# A nanobody against a HicB-like antitoxin domain, swap by swap

The surface covered by this nanobody centred on a helix that presented both nonpolar and acidic side chains, with a short strand and some loop residues nearby. It belonged to a HicB-like antitoxin domain-containing protein from Lachnospiraceae, of which the sequence below may be a single domain.

Target sequence: MTYYYPAVIRKKEDGYRVDVIDLEDCYGEGKTKEEALEDARYAGVNWLLVESEESMDFPRQTHLDDIVLGEGEEKTMLAFLMPKEGWDE

Starting nanobody: QVQLVESGGGSVQAGGSLRLSCAASGNISRIRSMGWFRQAPGKEREGVAALNTGDGKTYYADSVKGRFTVSLDNAKNTVYLQMNSLKPEDTALYYCAAYYVGLKSLKYLEELLGYWGQGTQVTVSA

Predicted structure:
């Protein structure tokens, strides 16, 4: 099962931060955009796994067009590939 | 990136005690949970104990409740596992784990993407 959520890429002094804006306290960091994006994917999968213990009614996606970017920010859609075995039984 | 270093393993007789330590370094401000799992030869890994660093809640496998205690020293970024009343079936390689997500149970301890130590051996003789 794959879930999709928008993320905002923010340049930092020594790297990047990627916030998955619909998932509370869910973000990645890295020296490159690619590293920060991958870190955010890991954070999102973990976030969804833990949330699924309470409910499978995950947060609604914010549409990319509704995201207002600050200076030097980018937006993208991230895919979160969930482990299949046992987690949704 | 998080680095974890376990210590405190060893050999004891049944009924004895050991205290495991796991020191975290690197990007520790993002850690939201720390825990312990173990693997005995020929068996699957199992979650033992975990602590949510945000709310302080702790979780234990039924096999260790009342005997093991997980705790955190925030000043040293170190999680401990106090193991009392040890039994031969507690013999295993014990691993420390750290996660950027706040655990609510032991259910997904192995499935979560996190950082692991190299493990410390605990051997309990009859």
């Amino acid at each position: 099962m794959t879930y999709y959520y928008p993320a905002v890429i923010r340049k930092k002094e020594d790297g990047y931060r990627v916030d998955v804006i619909d998932l509370e306290d869910c973000y990645g960091e890295g020296k490159t955009k690619e590293e920060a994006l991958e870190d955010a994917r890991y954070a999102g999968v973990n976030w969804l796994l833990v949330e699924s213990e309470e409910s499978m009614d995950f947060p609604r996606q914010t549409h990319l067009d509704d995201i207002v970017l600050g200076e030097g920010e980018e937006k993208t859609m991230l895919a979160f590939l969930m482990p299949k075995e046992g987690w949704d039984e | 990136q998080v680095q974890l270093v376990e210590s405190g393993g060893g050999s004891v007789q049944a009924g004895g005690s050991l205290r495991l330590s796991c020191a975290a370094s690197g990007n520790i401000s993002r850690i939201r949970s720390m825990g312990w799992f173990r693997q005995a030869p020929g068996k699957e890994r199992e979650g033992v104990a975990a602590l949510n660093t945000g709310d302080g809640k702790t979780y234990y496998a039924d096999s260790v409740k009342g005997r093991f205690t997980v705790s955190l020293d925030n000043a040293k970024n170190t999680v401990y596992l106090q193991m009392n009343s040890l039994k031969p079936e507690d013999t295993a390689l014990y691993y420390c784990a750290a996660y950027y997500v706040g655990l609510k149970s032991l259910k997904y301890l192995e499935e979560l993407l996190g950082y692991w130590g190299q493990g410390t051996q605990v051997t309990v003789s009859a």

All structures and effects described here came from a structural model, so they are plausible predictions that no experiment has checked. Numbering runs sequentially along each chain and follows no antibody scheme.

At the start, the binder's CDR1 loop faced target residues Asp25, Tyr27, Glu29 and Asp39. Its CDR3 loop lay along the target helix from Tyr42 to Glu54 and reached Trp87 in a target loop. Each trial was made on, and compared with, the best design so far, called the template.

## Arg30 at the strand and Val101 on the helix

Trial 1 made the swap R30S, which was predicted to be very harmful. The binder's Arg30 had rested against target Tyr27, hydrogen-bonded to its backbone and formed salt bridges with target Glu29 and Asp39. The serine variant could not be placed reliably on the target. Serine is short and uncharged, so it probably could not connect these acids as arginine had.

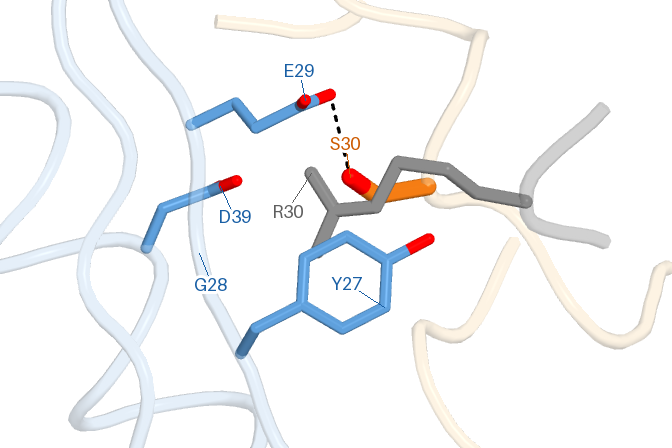
R30S beside target Tyr27, Glu29 and Asp39, with the old side chain in gray, the new one in orange and target residues in blue. Throughout, dashed lines are the polar contacts of just the one model drawn; the text counts only contacts that most of the models share.

With V101Y in trial 2, the nanobody was predicted to bind far more weakly. Its Val101 had sat against Asn46 and Val50 of the target helix. No dependable arrangement emerged with tyrosine, whose ring may have been too large for a place that suited a compact side chain.

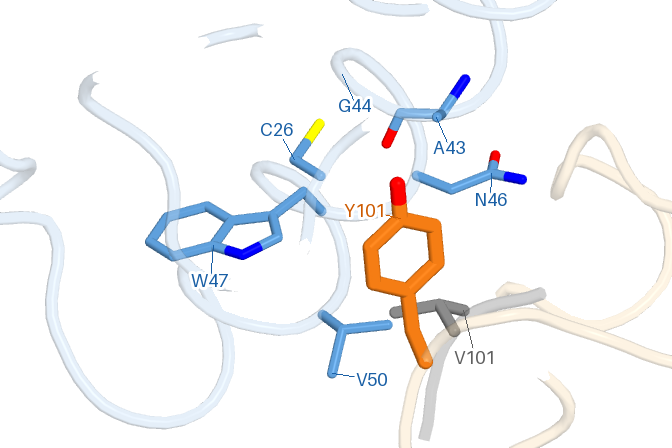
V101Y with target Ala43, Asn46, Trp47 and Val50.

Trial 3, R30Q, was predicted to do great harm. The binder's position became uncertain, leaving no new contacts to compare. Glutamine is longer than serine and can donate hydrogen bonds, but it is neutral, which suggested that polarity alone could not replace arginine beside target Glu29 and Asp39.

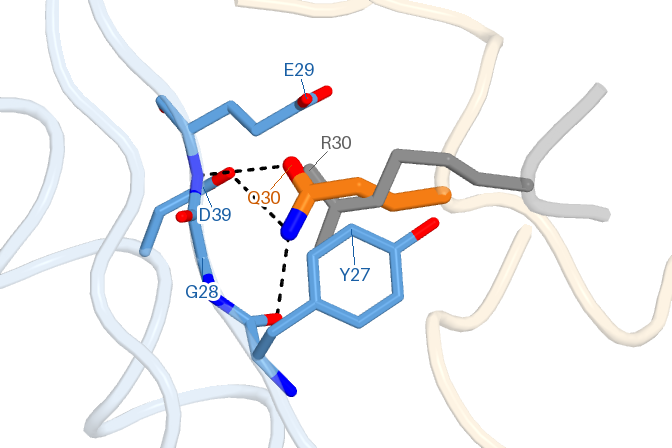
R30Q with target Tyr27, Glu29 and Asp39.

In trial 4, V101F was predicted to weaken binding greatly. Valine's fit against target Asn46 and Val50 gave way to an unsettled complex. Phenylalanine lacks tyrosine's hydroxyl, so the ring itself seemed the likelier problem in both variants.

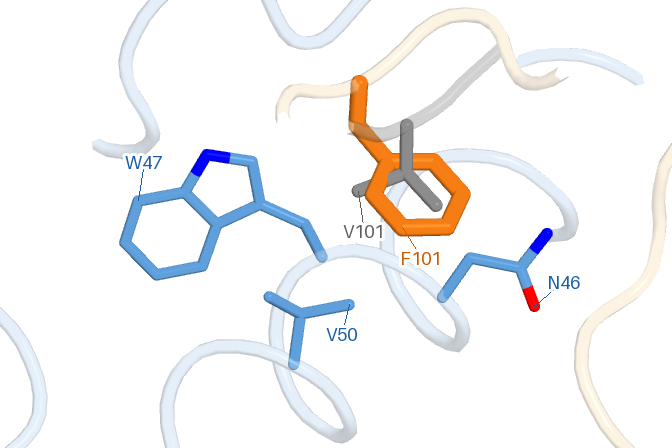
V101F with target Asn46, Trp47 and Val50.

V101L, in trial 5, was predicted to be very harmful as well, and it yielded no trustworthy structure. Leucine is nonpolar like valine and only one carbon larger, but it branches farther from the backbone. This spot on the helix therefore appeared to select for shape as well as hydrophobicity.

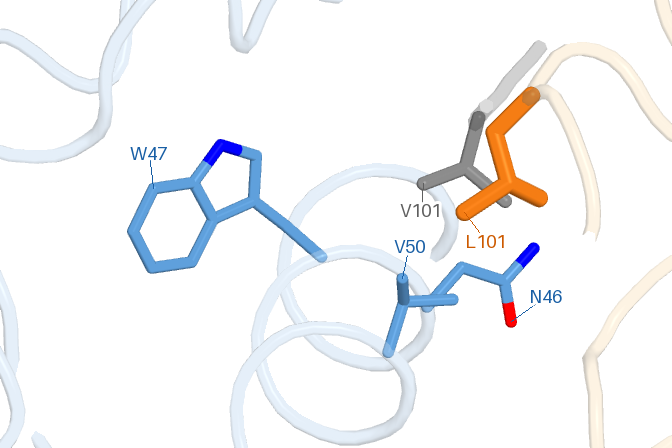
V101L with target Asn46, Trp47 and Val50.

## CDR3 along the helix and the C-terminal loop

Trial 6 combined K104G with L113I, and the pair was predicted to be harmful. The binder's Lys104 had lain against target Val50 and Glu54, pairing its charge with Glu51 and Glu54. Its Leu113 had touched target Tyr42 and made a backbone hydrogen bond to Asn46. The variant's contacts could not be established. Lost charge, a more flexible loop or altered branching could each have contributed.

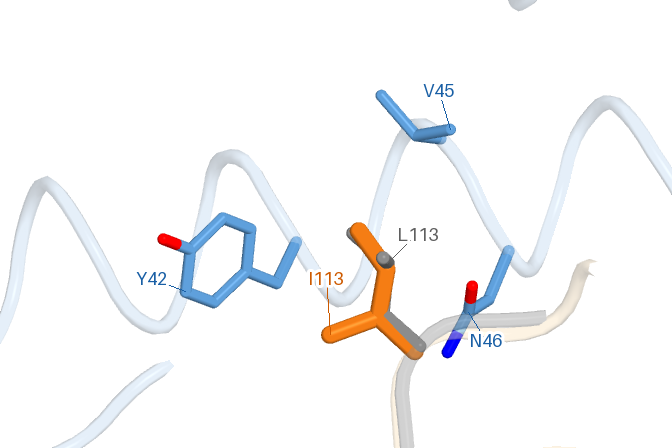
L113I with target Tyr42, Val45 and Asn46.

Trial 7 introduced E111L, and the design was predicted to bind more tightly. The binder's Glu111 had only grazed target Leu49, whereas leucine settled against Pro83, Gly86 and Trp87 in the target's C-terminal loop. A nonpolar side chain probably suited the proline and tryptophan rings better than a carboxylate, which is costly to remove from water. The gain came although binder Tyr108 lost its hydrogen bond to the backbone of target Trp87. E111L entered the template.

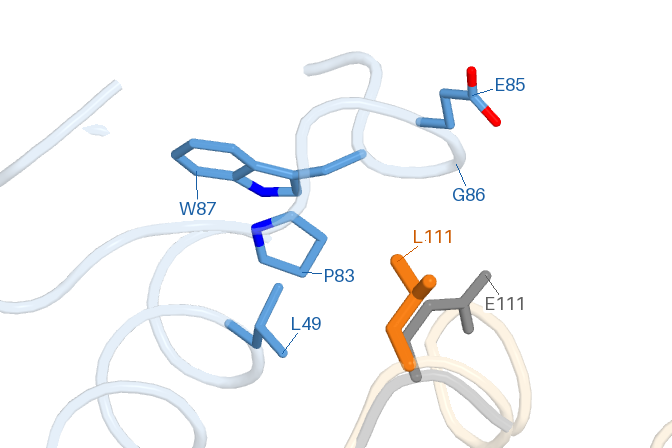
E111L with target Leu49, Pro83, Gly86 and Trp87.

## CDR1 around the target's Tyr27 and Glu29

S29R, in trial 8, was predicted to be harmless but of no clear benefit. The binder's Ser29 had made no lasting contact, while arginine hydrogen-bonded to target Tyr27 and formed a salt bridge with Glu29. These additions did not explain the unchanged outcome, though the cost of ordering a long, solvated side chain may have offset them. The swap was not kept.

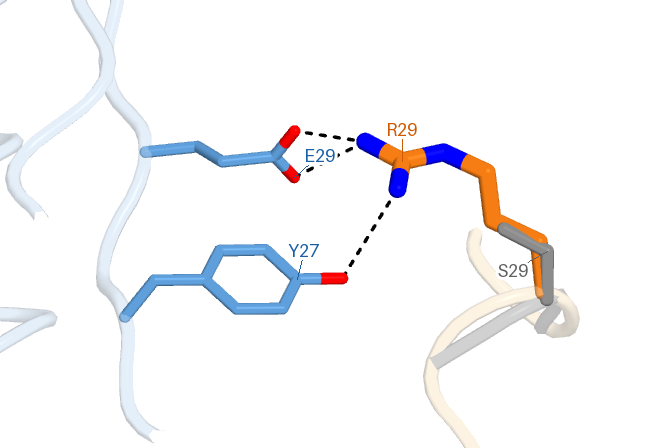
S29R with target Tyr27 and Glu29.

In trial 9, the R30H variant was predicted to bind more weakly. Histidine preserved the packing on target Tyr27 and the hydrogen bond to its backbone, but lost the salt bridges to Glu29 and Asp39. Elsewhere, binder Tyr100 gained a hydrogen bond to target Asp39 and contact with Asp39 and Ala43. The retained and added contacts may have softened the loss, yet a mostly neutral histidine apparently could not replace arginine's charge.

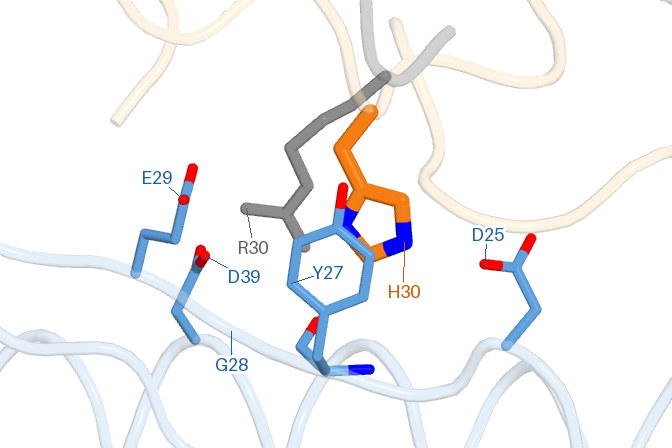
R30H with target Asp25, Tyr27, Glu29 and Asp39.

## The helix face and the neighbouring strand

Trial 10 paired V101I with K107N and was predicted to be harmful. Isoleucine kept valine's contacts with target Asn46 and Val50 and added Trp47. The binder's Lys107 had leaned on target Glu53, which asparagine scarcely reached. Binder Tyr108 also lost contact with target Trp87, as did binder Leu111 with target Gly86. Isoleucine branches as valine does, which may be why it could still be seated, but the harm could not be assigned to either swap.

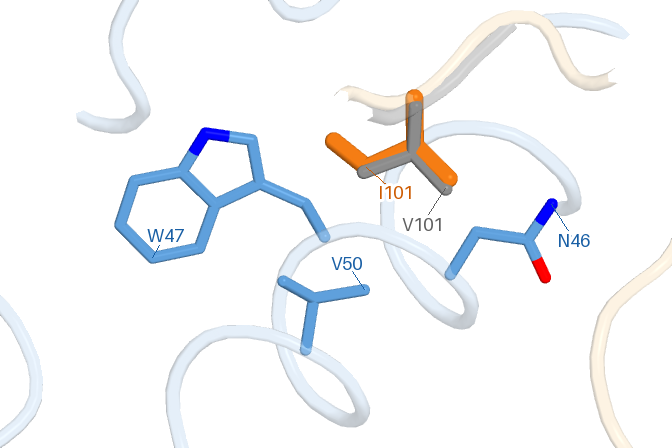
V101I with target Asn46, Trp47 and Val50.

V101F and K104R came together in trial 11, and much weaker binding was predicted. In the template, binder Val101 and Lys104 both touched target Val50, and the lysine formed a salt bridge with Glu54. The variant had no well-defined placement. Since V101F alone had been very harmful, it was the likely cause, and little could be learned about K104R.

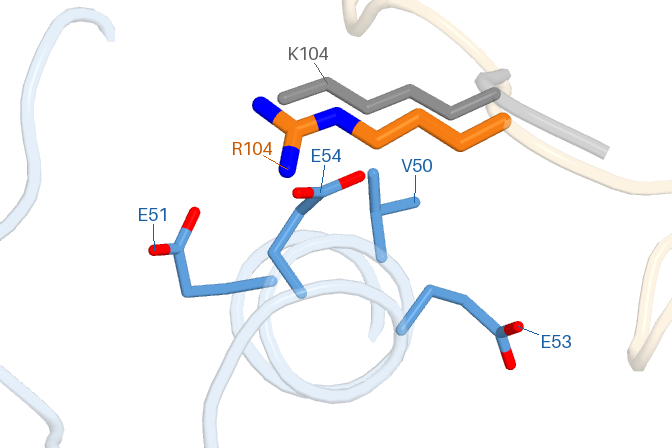
K104R with target Val50, Glu51, Glu53 and Glu54.

Trial 12, R30I with L112M, was predicted to be severely harmful. The binder's Leu112 had rested on target Asn46 and Leu49, but the new complex was too uncertain to show what methionine did there. Isoleucine could not supply Arg30's salt bridges, which might have been enough to explain the result, although neither swap was tested alone.

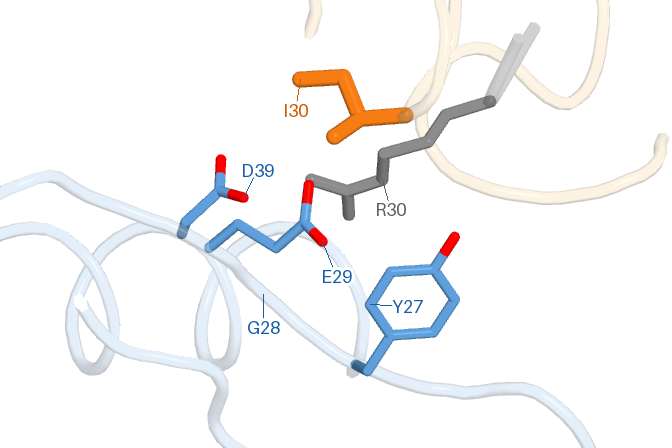
R30I with target Tyr27, Glu29 and Asp39.

With L113Y in trial 13, the nanobody was predicted to bind much more tightly. Leucine had packed only against target Tyr42. Tyrosine kept that contact and the backbone hydrogen bond to Asn46, and also spread over Val45 and Asn46. Its broad ring probably covered these adjacent helical turns more completely. L113Y joined E111L in the template.

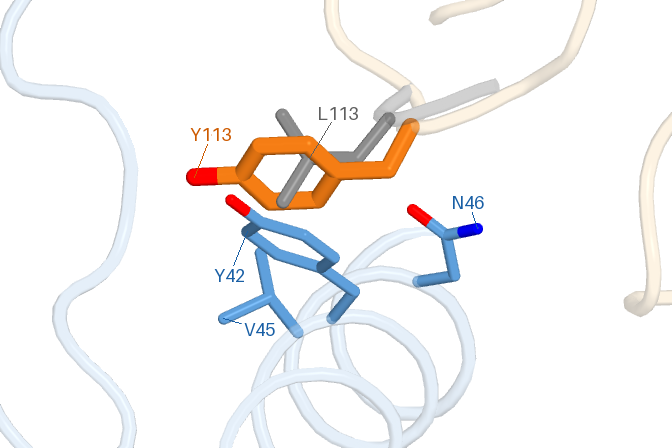
L113Y with target Tyr42, Val45 and Asn46.

## The acidic patch at the target's Glu29 and Asp39

Trial 14 combined S29R with G102S, and together they were predicted to be helpful. Where binder Ser29 had made no stable contact, Arg29 formed a salt bridge with target Glu29, while binder Asn27 lost its hydrogen bond to that acid. Binder position 102 only brushed target Val50, whether as glycine or serine.

S29R alone had made little difference on an earlier template, so the source of the gain remained unclear. Serine may have stiffened CDR3, or arginine may have mattered more in its new setting. Both swaps were carried forward.

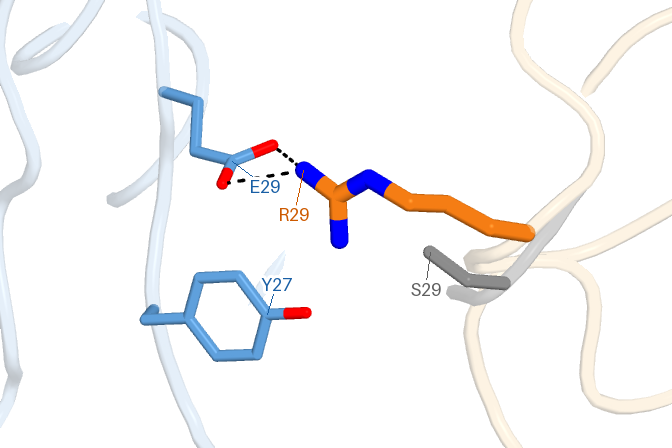
S29R with target Tyr27 and Glu29.

In trial 15, R30T was predicted to be very harmful. Threonine held no persistent contact with the target. The binder's Arg29 gave up target Glu29 and took over much of Arg30's role, lying against Tyr27, bonding to its backbone and pairing with Asp39. The size of the loss suggested that a neighbouring arginine was a poor substitute for one at position 30.

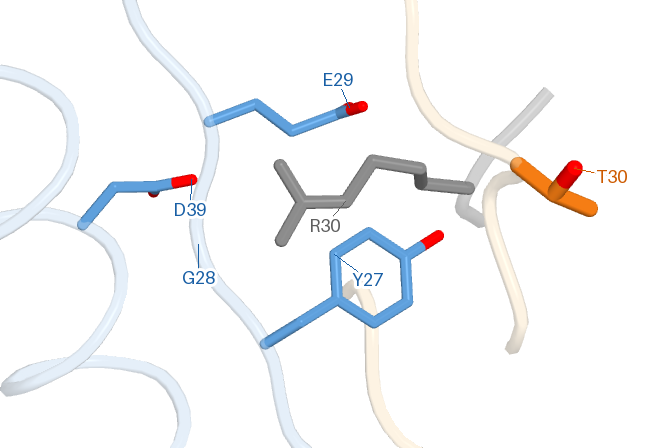
R30T with target Tyr27, Glu29 and Asp39.

## The surface around the target's Leu49 and Trp87

The Y108N variant of trial 16 was predicted to bind more weakly. The binder's Tyr108 had lain against target Leu49, Glu53 and Trp87, whereas asparagine offered only a hydrogen bond to Glu53. Binder Leu111 also lost target Gly86 and Trp87 and met Lys84 instead. The tyrosine ring probably both covered this surface and helped position the nearby leucine.

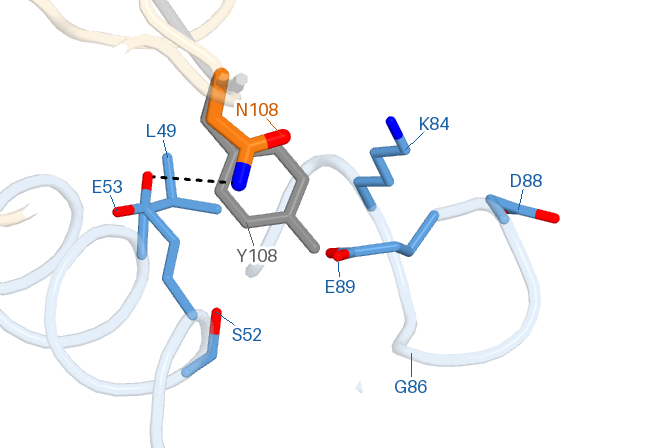
Y108N with target Leu49, Ser52, Glu53, Lys84 and Gly86.

Trial 17 made the swap L111F, which was predicted to be harmful. In this template, binder Leu111 touched target Leu49, Pro83, Gly86 and Trp87. Phenylalanine retained only Pro83 and Gly86. Although larger, the flat ring seemed to fit between helix and loop less well than branched leucine.

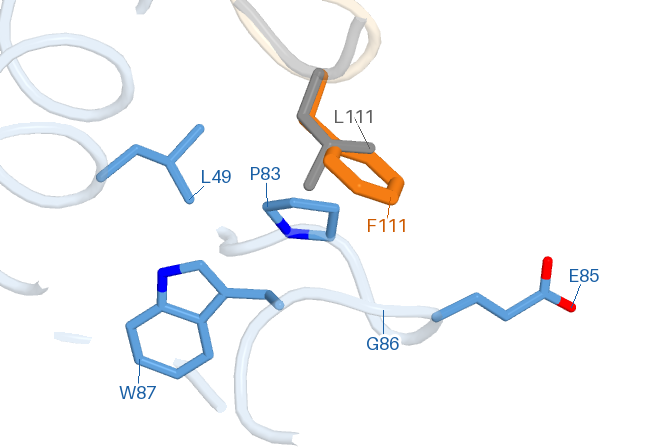
L111F with target Leu49, Pro83, Gly86 and Trp87.

## The loop at the target's Asp25

For R32Y, in trial 18, weaker binding was predicted. The binder's Arg32 had formed a salt bridge with target Asp25, and tyrosine found no steady partner. The lost charge pair was the simplest explanation, and the template kept its arginine.

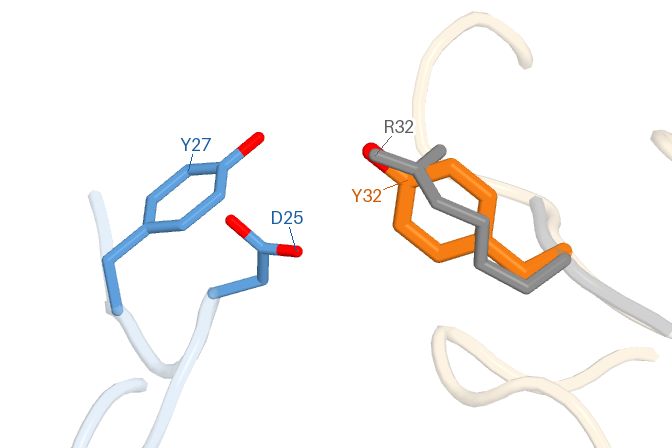
R32Y with target Asp25 and Tyr27.

## The whole interface

The best design was the template established in trial 14, carrying S29R, G102S, E111L and L113Y. It was predicted to bind far more tightly than the starting nanobody, and its interface was modelled with confidence.

Final nanobody: QVQLVESGGGSVQAGGSLRLSCAASGNIRRIRSMGWFRQAPGKEREGVAALNTGDGKTYYADSVKGRFTVSLDNAKNTVYLQMNSLKPEDTALYYCAAYYVSLKSLKYLELLYGYWGQGTQVTVSA

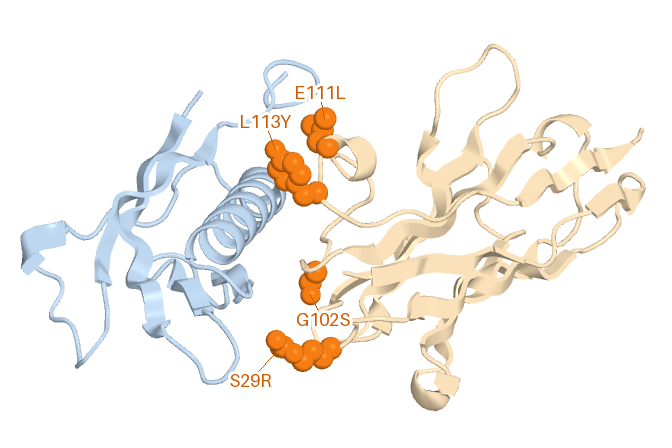
The whole final complex, with the target in pale blue, the binder in pale orange and side chains that differ from the start as orange spheres.

On the CDR1 side, the predictions favored long, positively charged side chains facing the target's acids. The binder's Arg30 was central, joining target Tyr27, Glu29 and Asp39, and every design that replaced it fared worse. Binder Arg32 was preferred opposite target Asp25. Arg29 added a salt bridge, but showed a benefit only in the trial that also introduced Ser102.

In CDR3, the predictions favored hydrophobic side chains of particular shapes. These were a compact valine at 101 against target Asn46 and Val50, tyrosine at 108 and leucine at 111 around target Leu49 and Trp87, and tyrosine at 113 across target Tyr42, Val45 and Asn46. The binder's Lys104, Ser105 and Leu112 also contacted the helix, although no trial isolated their contributions.

The predictions argued against removing the positive charge at binder positions 30 and 32, enlarging Val101, replacing the ring at 108 with a small polar group, and placing glutamate or phenylalanine at 111. They favored added bulk where it extended the existing packing without giving any up, as tyrosine did at 113.